Sequential Changes to a Helical Minibinder for a Bacterial DNA (Cytosine-5-)-Methyltransferase

The target is a bacterial DNA (cytosine-5-)-methyltransferase, possibly a single domain of it: MKRSPILQQHVKEMRSYPTKAEQLLWQALRNRNFHGFKFRRQQQLGFYIVDFVCYEAKLIIELDGVHHADLVKTLEDEERTAELTKMGFRVLRFWNSDVEESWGVVMGAIEKMLLP
The binder is a 66-residue minibinder, and this sequence was the first baseline: SIKKIIKLLKLIENILLIIVILQQIKKSEKGEDLDEDDRAALEINRKVFEESLAENISEFKRVLAQ

Predicted starting complex, target first:
């Protein structure tokens, strides 16, 4: 039976703790620490739970630990991004390894989206 | 048929989304102040629910007419 996006996100959230990458990024974004922008984490937007969102900048940040790009995951990511974009958001995606190993690049990309 | 099952599952997803919306409203009734971000999320989710429900009902009616 095909699971709904809401059920799939609930199961994921109930069964996992924040990754190291999620914890690192949240510490940088919480409490308006990054250029005074307010971020929230694990927010329900439509049928999706997003990792991080700044409503005032219309910016969503998604972290992914899966490195293989099969067709199903690619189509799901494209559909997810299209729906979030329809809601008015821009979507930045990083691998967990990018956050852990290329911190300056990740923070620079986020800064560029927040401070054009 | 498989088509009917798929369309029913989409309607169930709409029901699950309304539960999320109701939980957000319930937080307000417990005296938790809804800030601008909470209100934006509610508006987004209400709009997604309305558009998706209308589409899914239309699709279900089409399948039943076949």
């Amino acid at each position: 039976m095909k699971r709904s996006p809401i059920l799939q996100q609930h199961v994921k959230e109930m069964r996992s703790y924040p990754t190291k990458a999620e914890q690192l990024l949240w510490q940088a974004l919480r409490n308006r620490n990054f250029h005074g922008f307010k971020f929230r984490r694990q927010q329900q937007l439509g049928f999706y739970i997003v990792d991080f969102v700044c409503y005032e900048a219309k910016l969503i940040i998604e972290l992914d630990g899966v490195h293989h790009a099969d067709l199903v995951k690619t189509l799901e990511d494209e559909e997810r991004t299209a729906e979030l974009t329809k809601m008015g958001f821009r979507v930045l995606r990083f691998w967990n390894s990018d956050v852990e190993e290329s911190w300056g690049v990740v923070m620079g990309a986020i800064e560029k989206m927040l401070l054009p | 048929s498989i088509k009917k099952i798929i369309k029913l599952l989409k309607l169930i997803e709409n029901i699950l989304l309304i539960i999320v919306i109701l939980q957000q409203i319930k937080k307000s009734e417990k005296g938790e102040d809804l800030d601008e971000d909470d209100r934006a999320a509610l508006e987004i989710n209400r709009k997604v629910f309305e558009e998706s429900l209308a589409e899914n009902i239309s699709e279900f009616k089409r399948v039943l007419a076949q």
The structures and the binding outcomes described here all came from a structure prediction model; none was measured in a laboratory.

1. Against the target, I to L at position 25 together with F to Y at position 49 was predicted to make for a much worse binder. The baseline stayed as it was. I25, on helix 1, and F49, on helix 2, had no steady contact with the target, and the model found no reliable placement for the new design. With no contacts lost at either position, the interface does not explain the result, and the two changes cannot be separated.

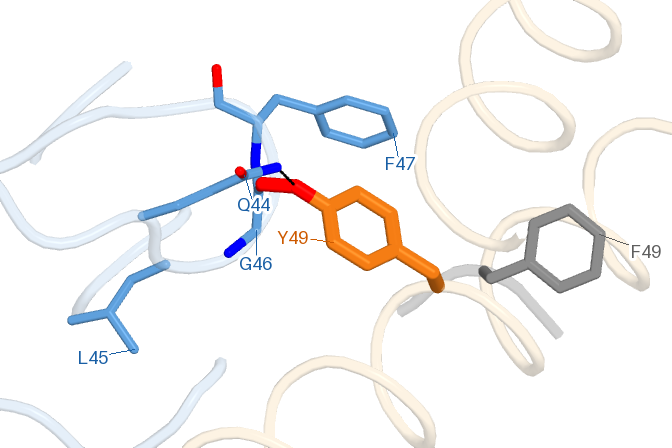
The F to Y change at position 49 near target residues Q44, L45, G46 and F47, with the old side chain in gray, the new one in orange and the target in blue. Throughout, dashed lines are the polar contacts of just the one model drawn; a bond that most other predictions lack is treated as absent in the text.

2. Should L to N at position 17, F to Y at position 49 and R to K at position 62 be adopted, the target was expected to be held far more weakly. The baseline was kept. On helix 1, L17 had rested against I6, G46 and F47 of the target, while F49 and R62 touched nothing steadily. The new design had no dependable predicted pose. Swapping a greasy side chain for a polar one beside I6 and F47 may have contributed, but the changes came as a set.

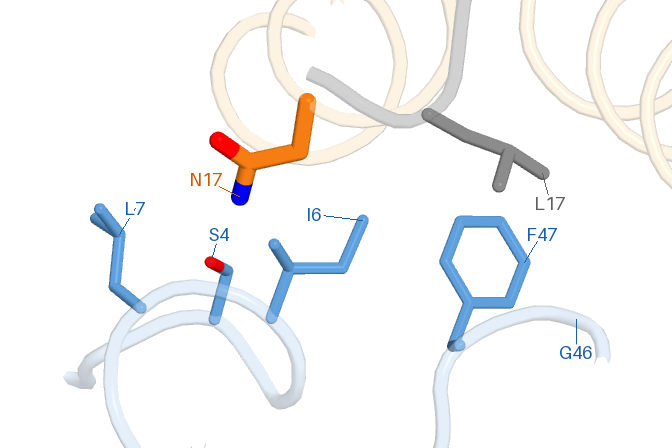
The L to N change at position 17, laid onto the baseline's pose, with target residues S4, I6, L7, G46 and F47.

3. It was I to R at position 21, A to I at position 40 and F to Y at position 49 whose consequences were modelled next: predicted binding improved, and this design became the baseline. On helix 1, R21 gained a hydrogen bond to the target's H10 and lay against H10 and F47. On helix 2, I40 kept A40's contact with Y55, and Y49 hydrogen-bonded to the backbone of G46 while packing on G46 and F47. The binder also shifted, and L16 and L17 gave up contacts with I6, L7 and F47. The new polar and aromatic contacts probably outweighed that loss, though no single change can be credited.

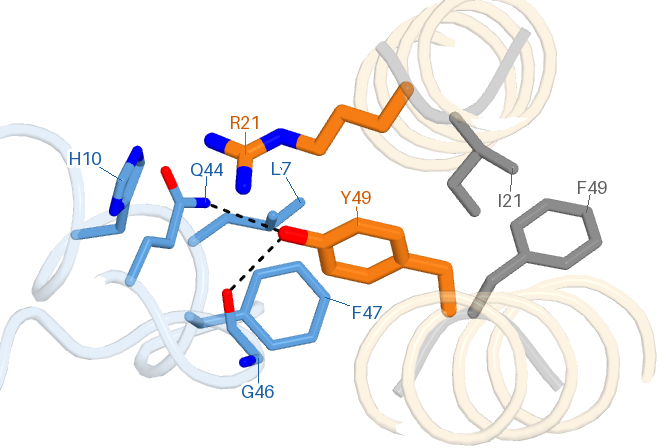
The I to R change at position 21 and the F to Y change at position 49, with the old binder laid onto the new pose and target residues L7, H10, Q44, G46 and F47.

4. With R to Q at position 21, N to Q at position 45 and S to D at position 52 introduced, the predicted affinity of the binder for the target fell sharply. The baseline remained in place. N45, on helix 2, had hydrogen-bonded to the backbone of the target's Q44 and G46 and packed on L45; S52 had packed on F47. The model could not place the new design with confidence. Q keeps N's amide but is longer, which may not have suited so specific a contact; the other two changes could equally be responsible.

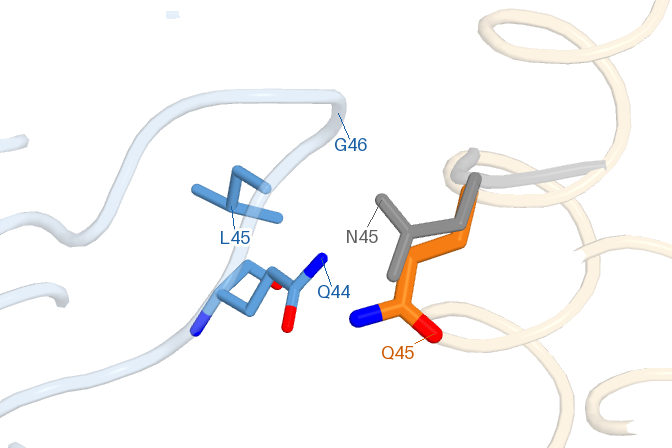
The N to Q change at position 45, laid onto the baseline's pose, with target residues Q44, L45 and G46.

5. Against the target, R to Q at position 21, N to H at position 45 and V to P at position 48 were predicted to make for a much worse binder. The design was set aside. V48, on helix 2, had packed on the target's G46, F47 and M87, next to the hydrogen bonds made by N45. No trustworthy pose survived. Proline disrupts helices, so P48 is a plausible culprit, although R21 and N45 also lost their original side chains.

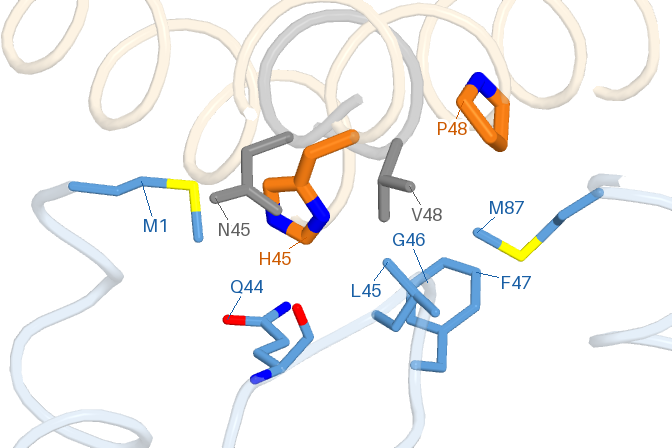
The N to H change at position 45 and the V to P change at position 48, with target residues M1, Q44, L45, G46, F47 and M87.

6. Should K to D at position 10, N to Y at position 14 and D to Q at position 37 be adopted, the target was expected to be held far more weakly. The baseline did not move. K10 had no steady contact and N14 only grazed the target's S4, both from helix 1. D37, at the start of helix 2, had formed salt bridges with K38 and R40 and packed on R40 and Y55. Q is uncharged and cannot form those salt bridges, a likely reason for the loss of a convincing pose, though not an isolated one.

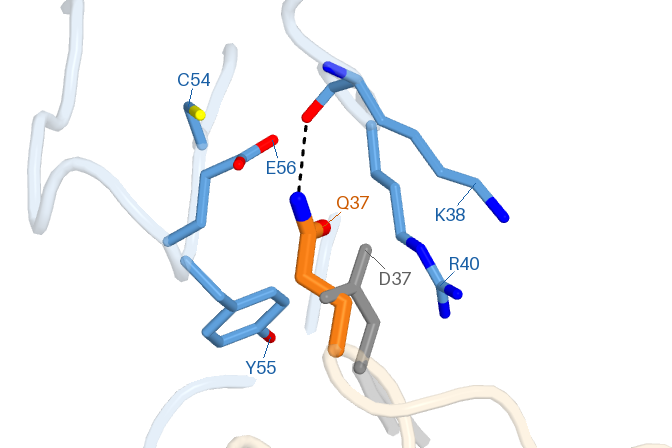
The D to Q change at position 37, with target residues K38, R40, C54, Y55 and E56.

7. It was G to T at position 31 and D to E at position 33 whose consequences were modelled here: predicted binding improved, and the design became the new baseline. T31 lies at the end of helix 1 and E33 in the loop between the helices. Neither position touched the target steadily before or after, though the binder settled into a slightly different pose. The contacts do not explain the gain, nor do they show which change mattered.

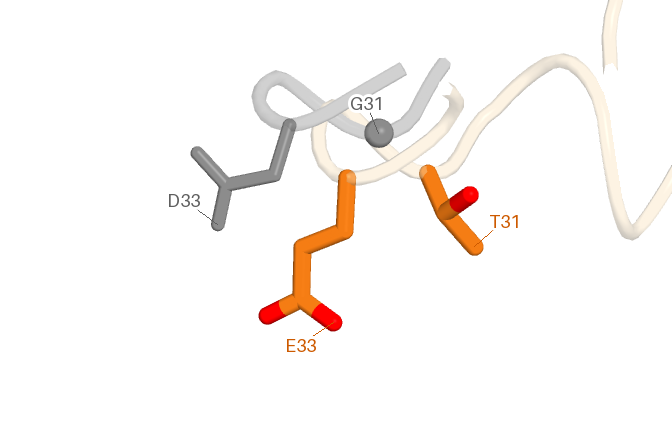
The G to T change at position 31 and the D to E change at position 33, with no target residue close enough to be drawn.

8. With D to E at position 38, A to L at position 41 and N to I at position 45 introduced, the predicted affinity of the binder for the target fell sharply. The baseline was retained. All three residues are on helix 2: D38 had a salt bridge with the target's R40, A41 packed on Y55, and N45 held the backbone of Q44 and G46. The model offered no firm pose. E38 keeps the negative charge, but I45 cannot make N45's side-chain hydrogen bonds, which may have mattered most.

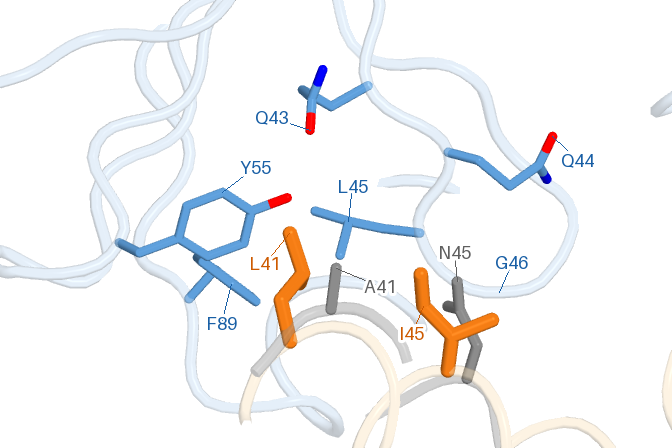
The A to L change at position 41 and the N to I change at position 45, laid onto the baseline's pose, with target residues Q43, Q44, L45, G46, Y55 and F89.

9. Against the target, L to N at position 17 together with K to E at position 26 was predicted to make for a better binder, and the design became the baseline. Both residues are on helix 1. After the earlier shifts in pose, L17 made only slight contact with the target's S4, and N17 made none that was steady; position 26 was free of the target throughout. The binder moved a little again. L17 had little left to lose, so N may simply have been tolerated there, but the contacts do not account for the improvement.

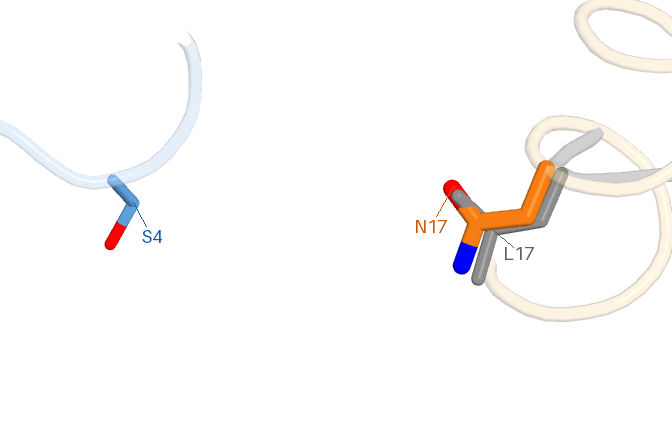
The L to N change at position 17, with target residue S4.

10. Should D to W at position 37, D to N at position 38 and V to M at position 48 be adopted, the target was expected to be held far more weakly. The baseline stood. D37 had bridged K38 and R40 and packed on Y55, D38 had bridged R40, and V48 had packed on G46, F47 and M87. No credible pose was predicted. Two negative charges facing the target's K38 and R40 were removed together, which probably hurt, though M48 may have added to the damage.

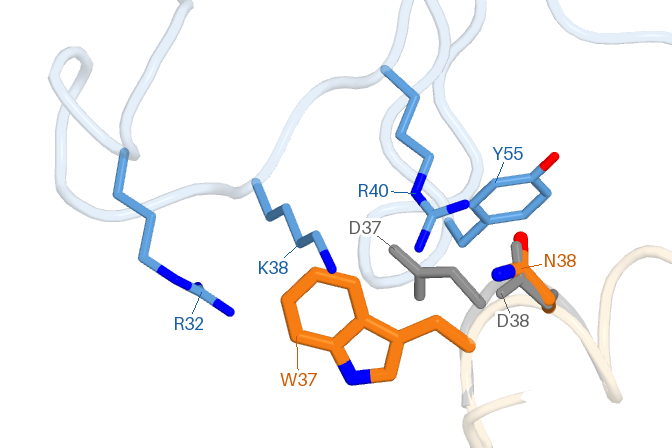
The D to W change at position 37 and the D to N change at position 38, laid onto the baseline's pose, with target residues R32, K38, R40 and Y55.

11. It was N to D at position 45 and V to L at position 48 whose consequences were modelled next: predicted binding worsened greatly, so the baseline was unchanged. N45 had hydrogen-bonded to the backbone of the target's Q44 and G46, with V48 one helical turn further along on G46, F47 and M87. The design had no settled pose. D is close to N in size but brings a negative charge in place of a neutral amide, which may not suit this spot; the larger L48 could also have contributed.

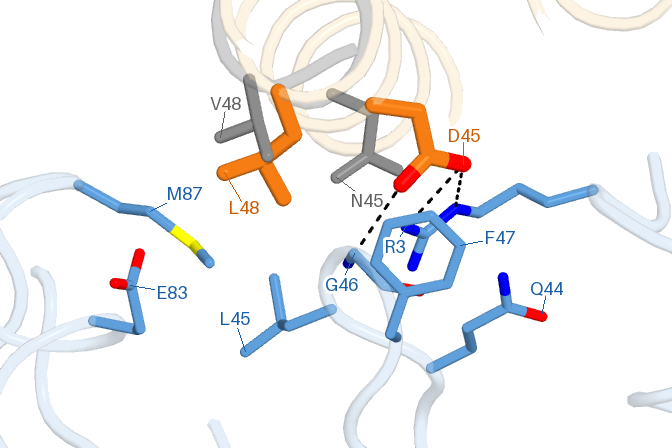
The N to D change at position 45 and the V to L change at position 48, with target residues R3, Q44, L45, G46, F47, E83 and M87.

12. With I to L at position 40 and N to D at position 45 introduced, the predicted affinity of the binder for the target fell sharply. The baseline was not replaced. I40 had packed on the target's Y55, and L is a similarly sized greasy residue. N45 had its usual hydrogen bonds to the backbone of Q44 and G46. Again the model reached no confident arrangement. The change at 45 alters the chemistry more, which makes it the likelier cause, but the pair was not separated.

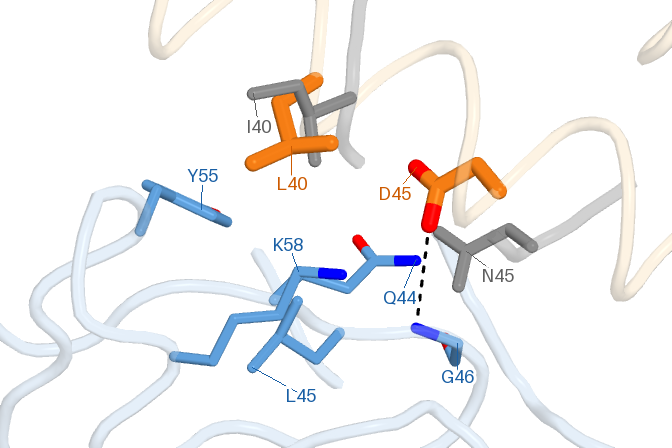
The I to L change at position 40 and the N to D change at position 45, with target residues Q44, L45, G46, Y55 and K58.

13. Against the target, I to M at position 18 together with Y to F at position 49 was predicted to make for a worse binder, and the baseline was kept. On helix 1, M18 packed on the target's F47 just as I18 had. On helix 2, F49 still packed on G46 and F47 but no longer hydrogen-bonded to the backbone of G46. F lacks the hydroxyl of Y, so that missing bond is the most visible explanation for the decline.

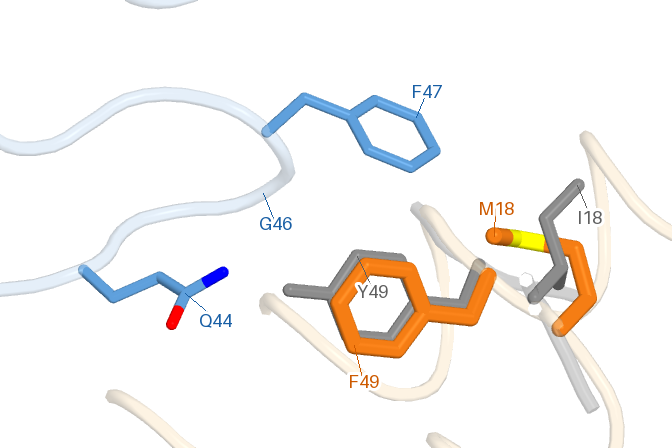
The I to M change at position 18 and the Y to F change at position 49, with target residues Q44, G46 and F47.

14. Should L to I at position 8, R to I at position 21 and Y to F at position 49 be adopted, the target was expected to be held more weakly. The baseline held its place. Position 8 had no steady contact before or after. R21 had packed on the target's F47, and I21 did not; F49 again lacked the hydrogen bond to G46. The pose shifted, and I18 lost F47 while N45 lost L45. The shorter, uncharged I21 and the missing hydroxyl at 49 may both have weakened this patch.

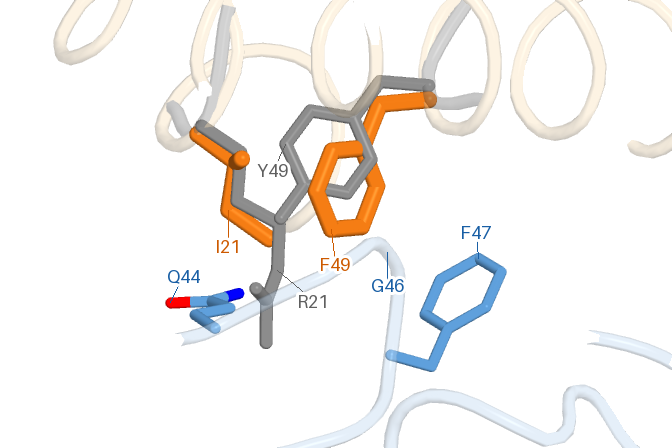
The R to I change at position 21 and the Y to F change at position 49, with the old binder laid onto the new pose and target residues Q44, G46 and F47.

15. It was I to G at position 18, D to L at position 37 and S to E at position 52 whose consequences were modelled here: predicted binding worsened greatly, and the baseline was left alone. I18 and S52 had both packed on the target's F47, while D37 had bridged K38 and R40 and packed on Y55. The model lost any clear pose. L37 cannot pair with the positive charges and G18 has no side chain to offer F47; either could have contributed.

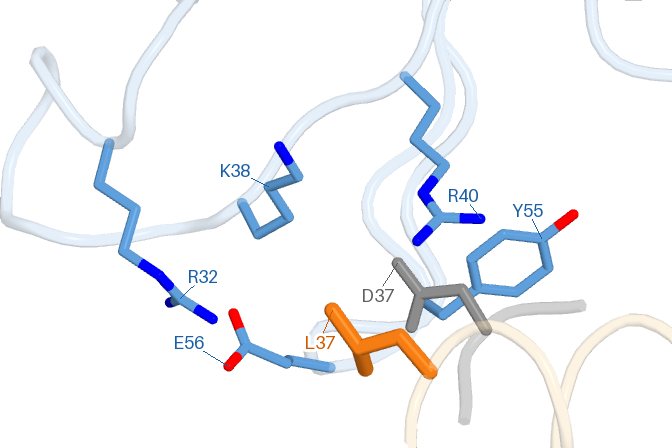
The D to L change at position 37, with target residues R32, K38, R40, Y55 and E56.

16. With I to M at position 18 and S to L at position 52 introduced, the predicted affinity of the binder for the target fell sharply. The baseline stayed. Here there was a pose to inspect: M18 and L52 both still packed on the target's F47, but the binder had shifted and V48 no longer touched that residue. The bulkier L52 may have crowded the patch, though the loss looks modest beside so large a predicted drop.

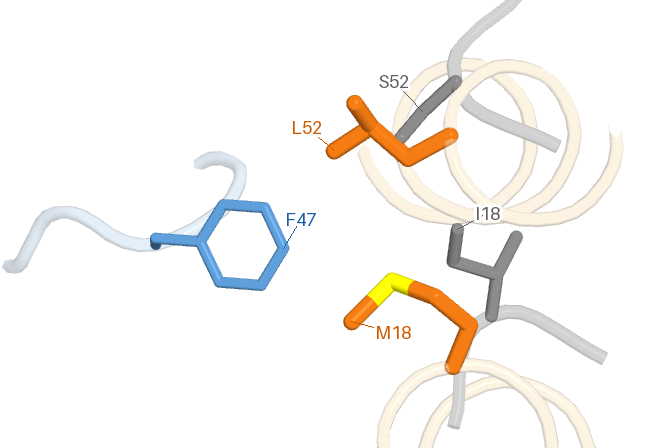
The I to M change at position 18 and the S to L change at position 52, with target residue F47.

17. Against the target, K to E at position 4 together with E to R at position 55 was predicted to make for an essentially unchanged binder, so the baseline was kept. Neither position, 4 on helix 1 or 55 on helix 2, had steady contact with the target before or after. The pose did shift, and E51 lost its salt bridge with the target's K86. Since the prediction barely moved, that salt bridge may contribute little.

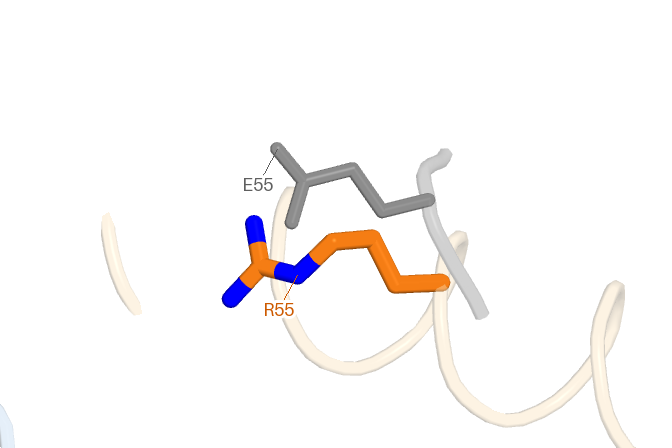
The E to R change at position 55, with no target residue close enough to be drawn.

18. Should Y to Q at position 49 and E to A at position 51 be adopted, the target was expected to be held far more weakly. The baseline survived. Y49 had hydrogen-bonded to the backbone of the target's G46 and packed on G46 and F47, and E51 had bridged K86. The model gave no pose worth trusting. Q is polar but lacks an aromatic ring to set against F47, so the change at 49 is the stronger suspect, without being proven.

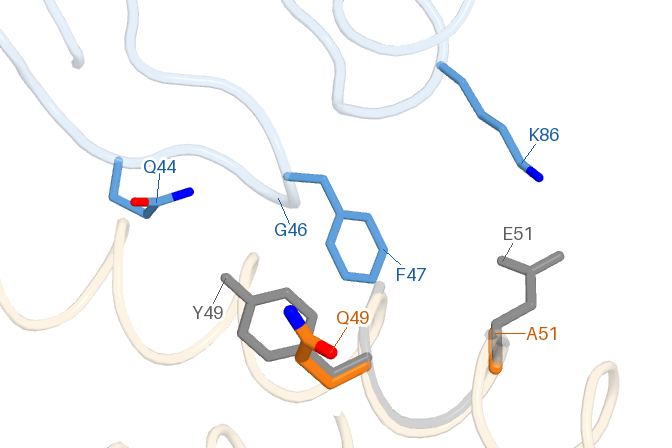
The Y to Q change at position 49 and the E to A change at position 51, laid onto the baseline's pose, with target residues Q44, G46, F47 and K86.

19. It was R to I at position 21, I to L at position 25 and N to Q at position 45 whose consequences were modelled: predicted binding worsened greatly, and the baseline was not displaced. R21 had packed on the target's F47, I25 had touched nothing steadily, and N45 had hydrogen-bonded to the backbone of Q44 and G46. No pose could be relied on. The longer Q45 may again have fitted poorly, but the other changes remain possible causes.

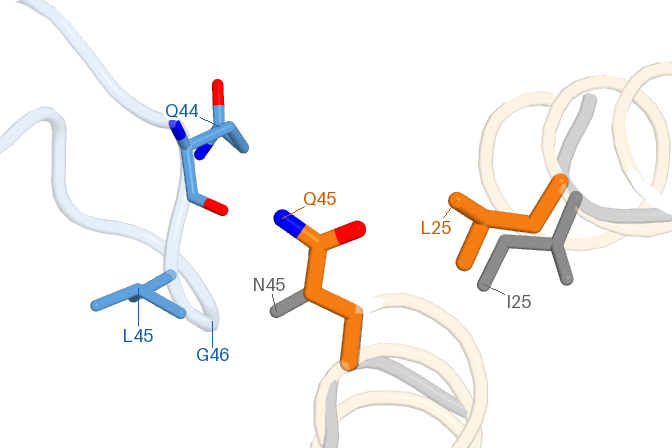
The I to L change at position 25 and the N to Q change at position 45, laid onto the baseline's pose, with target residues Q44, L45 and G46.

The best design overall was therefore the one from paragraph 9, predicted to bind far better than the starting design. It carries N17, R21, E26, T31, E33, I40 and Y49, and its sequence is: SIKKIIKLLKLIENILNIIVRLQQIEKSEKTEELDEDDRIALEINRKVYEESLAENISEFKRVLAQ

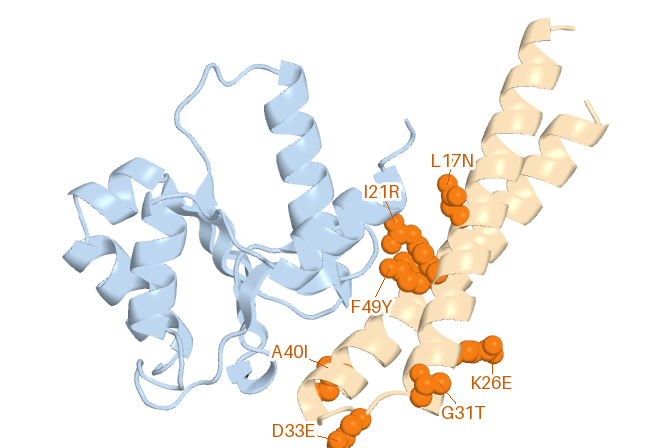
The whole final complex, with the target in pale blue, the binder in pale orange and the side chains that differ from the start as orange spheres.

What this target wants from a binder

The predictions favor a binder whose second helix carries most of the interface. At its start, and in the loop just before it, the target's K38 and R40 call for negative charge, supplied by D35, D37 and D38. Every design that replaced D37 with an uncharged residue fared much worse, always alongside other changes. D35 was never tested.

Next come small or medium greasy side chains: I40 and A41 against Y55, and I44 against L45, M87 and F89. V48 fits G46, F47 and M87, and the designs with P, M or L there all did much worse, again in company.

N45 deserves the most caution. Q, H, I and D all appeared there in much worse designs, which suggests that its side-chain hydrogen bonds to the backbone of Q44 and G46 are hard to replace.

Around F47, the predictions favor Y49, which combines a ring with a hydroxyl, supported by I18, R21 and a small S52. Yet Y49 was also present in two early designs that did much worse, so it is not sufficient alone. Avoid D, E or L at 52, and avoid trading R21 for Q or I, bearing in mind that none of these was tested by itself.

Positions away from the target, such as 31, 33 and 26, can still accompany gains that the contacts do not explain. They are reasonable places to explore while the core contacts of helix 2 are left intact.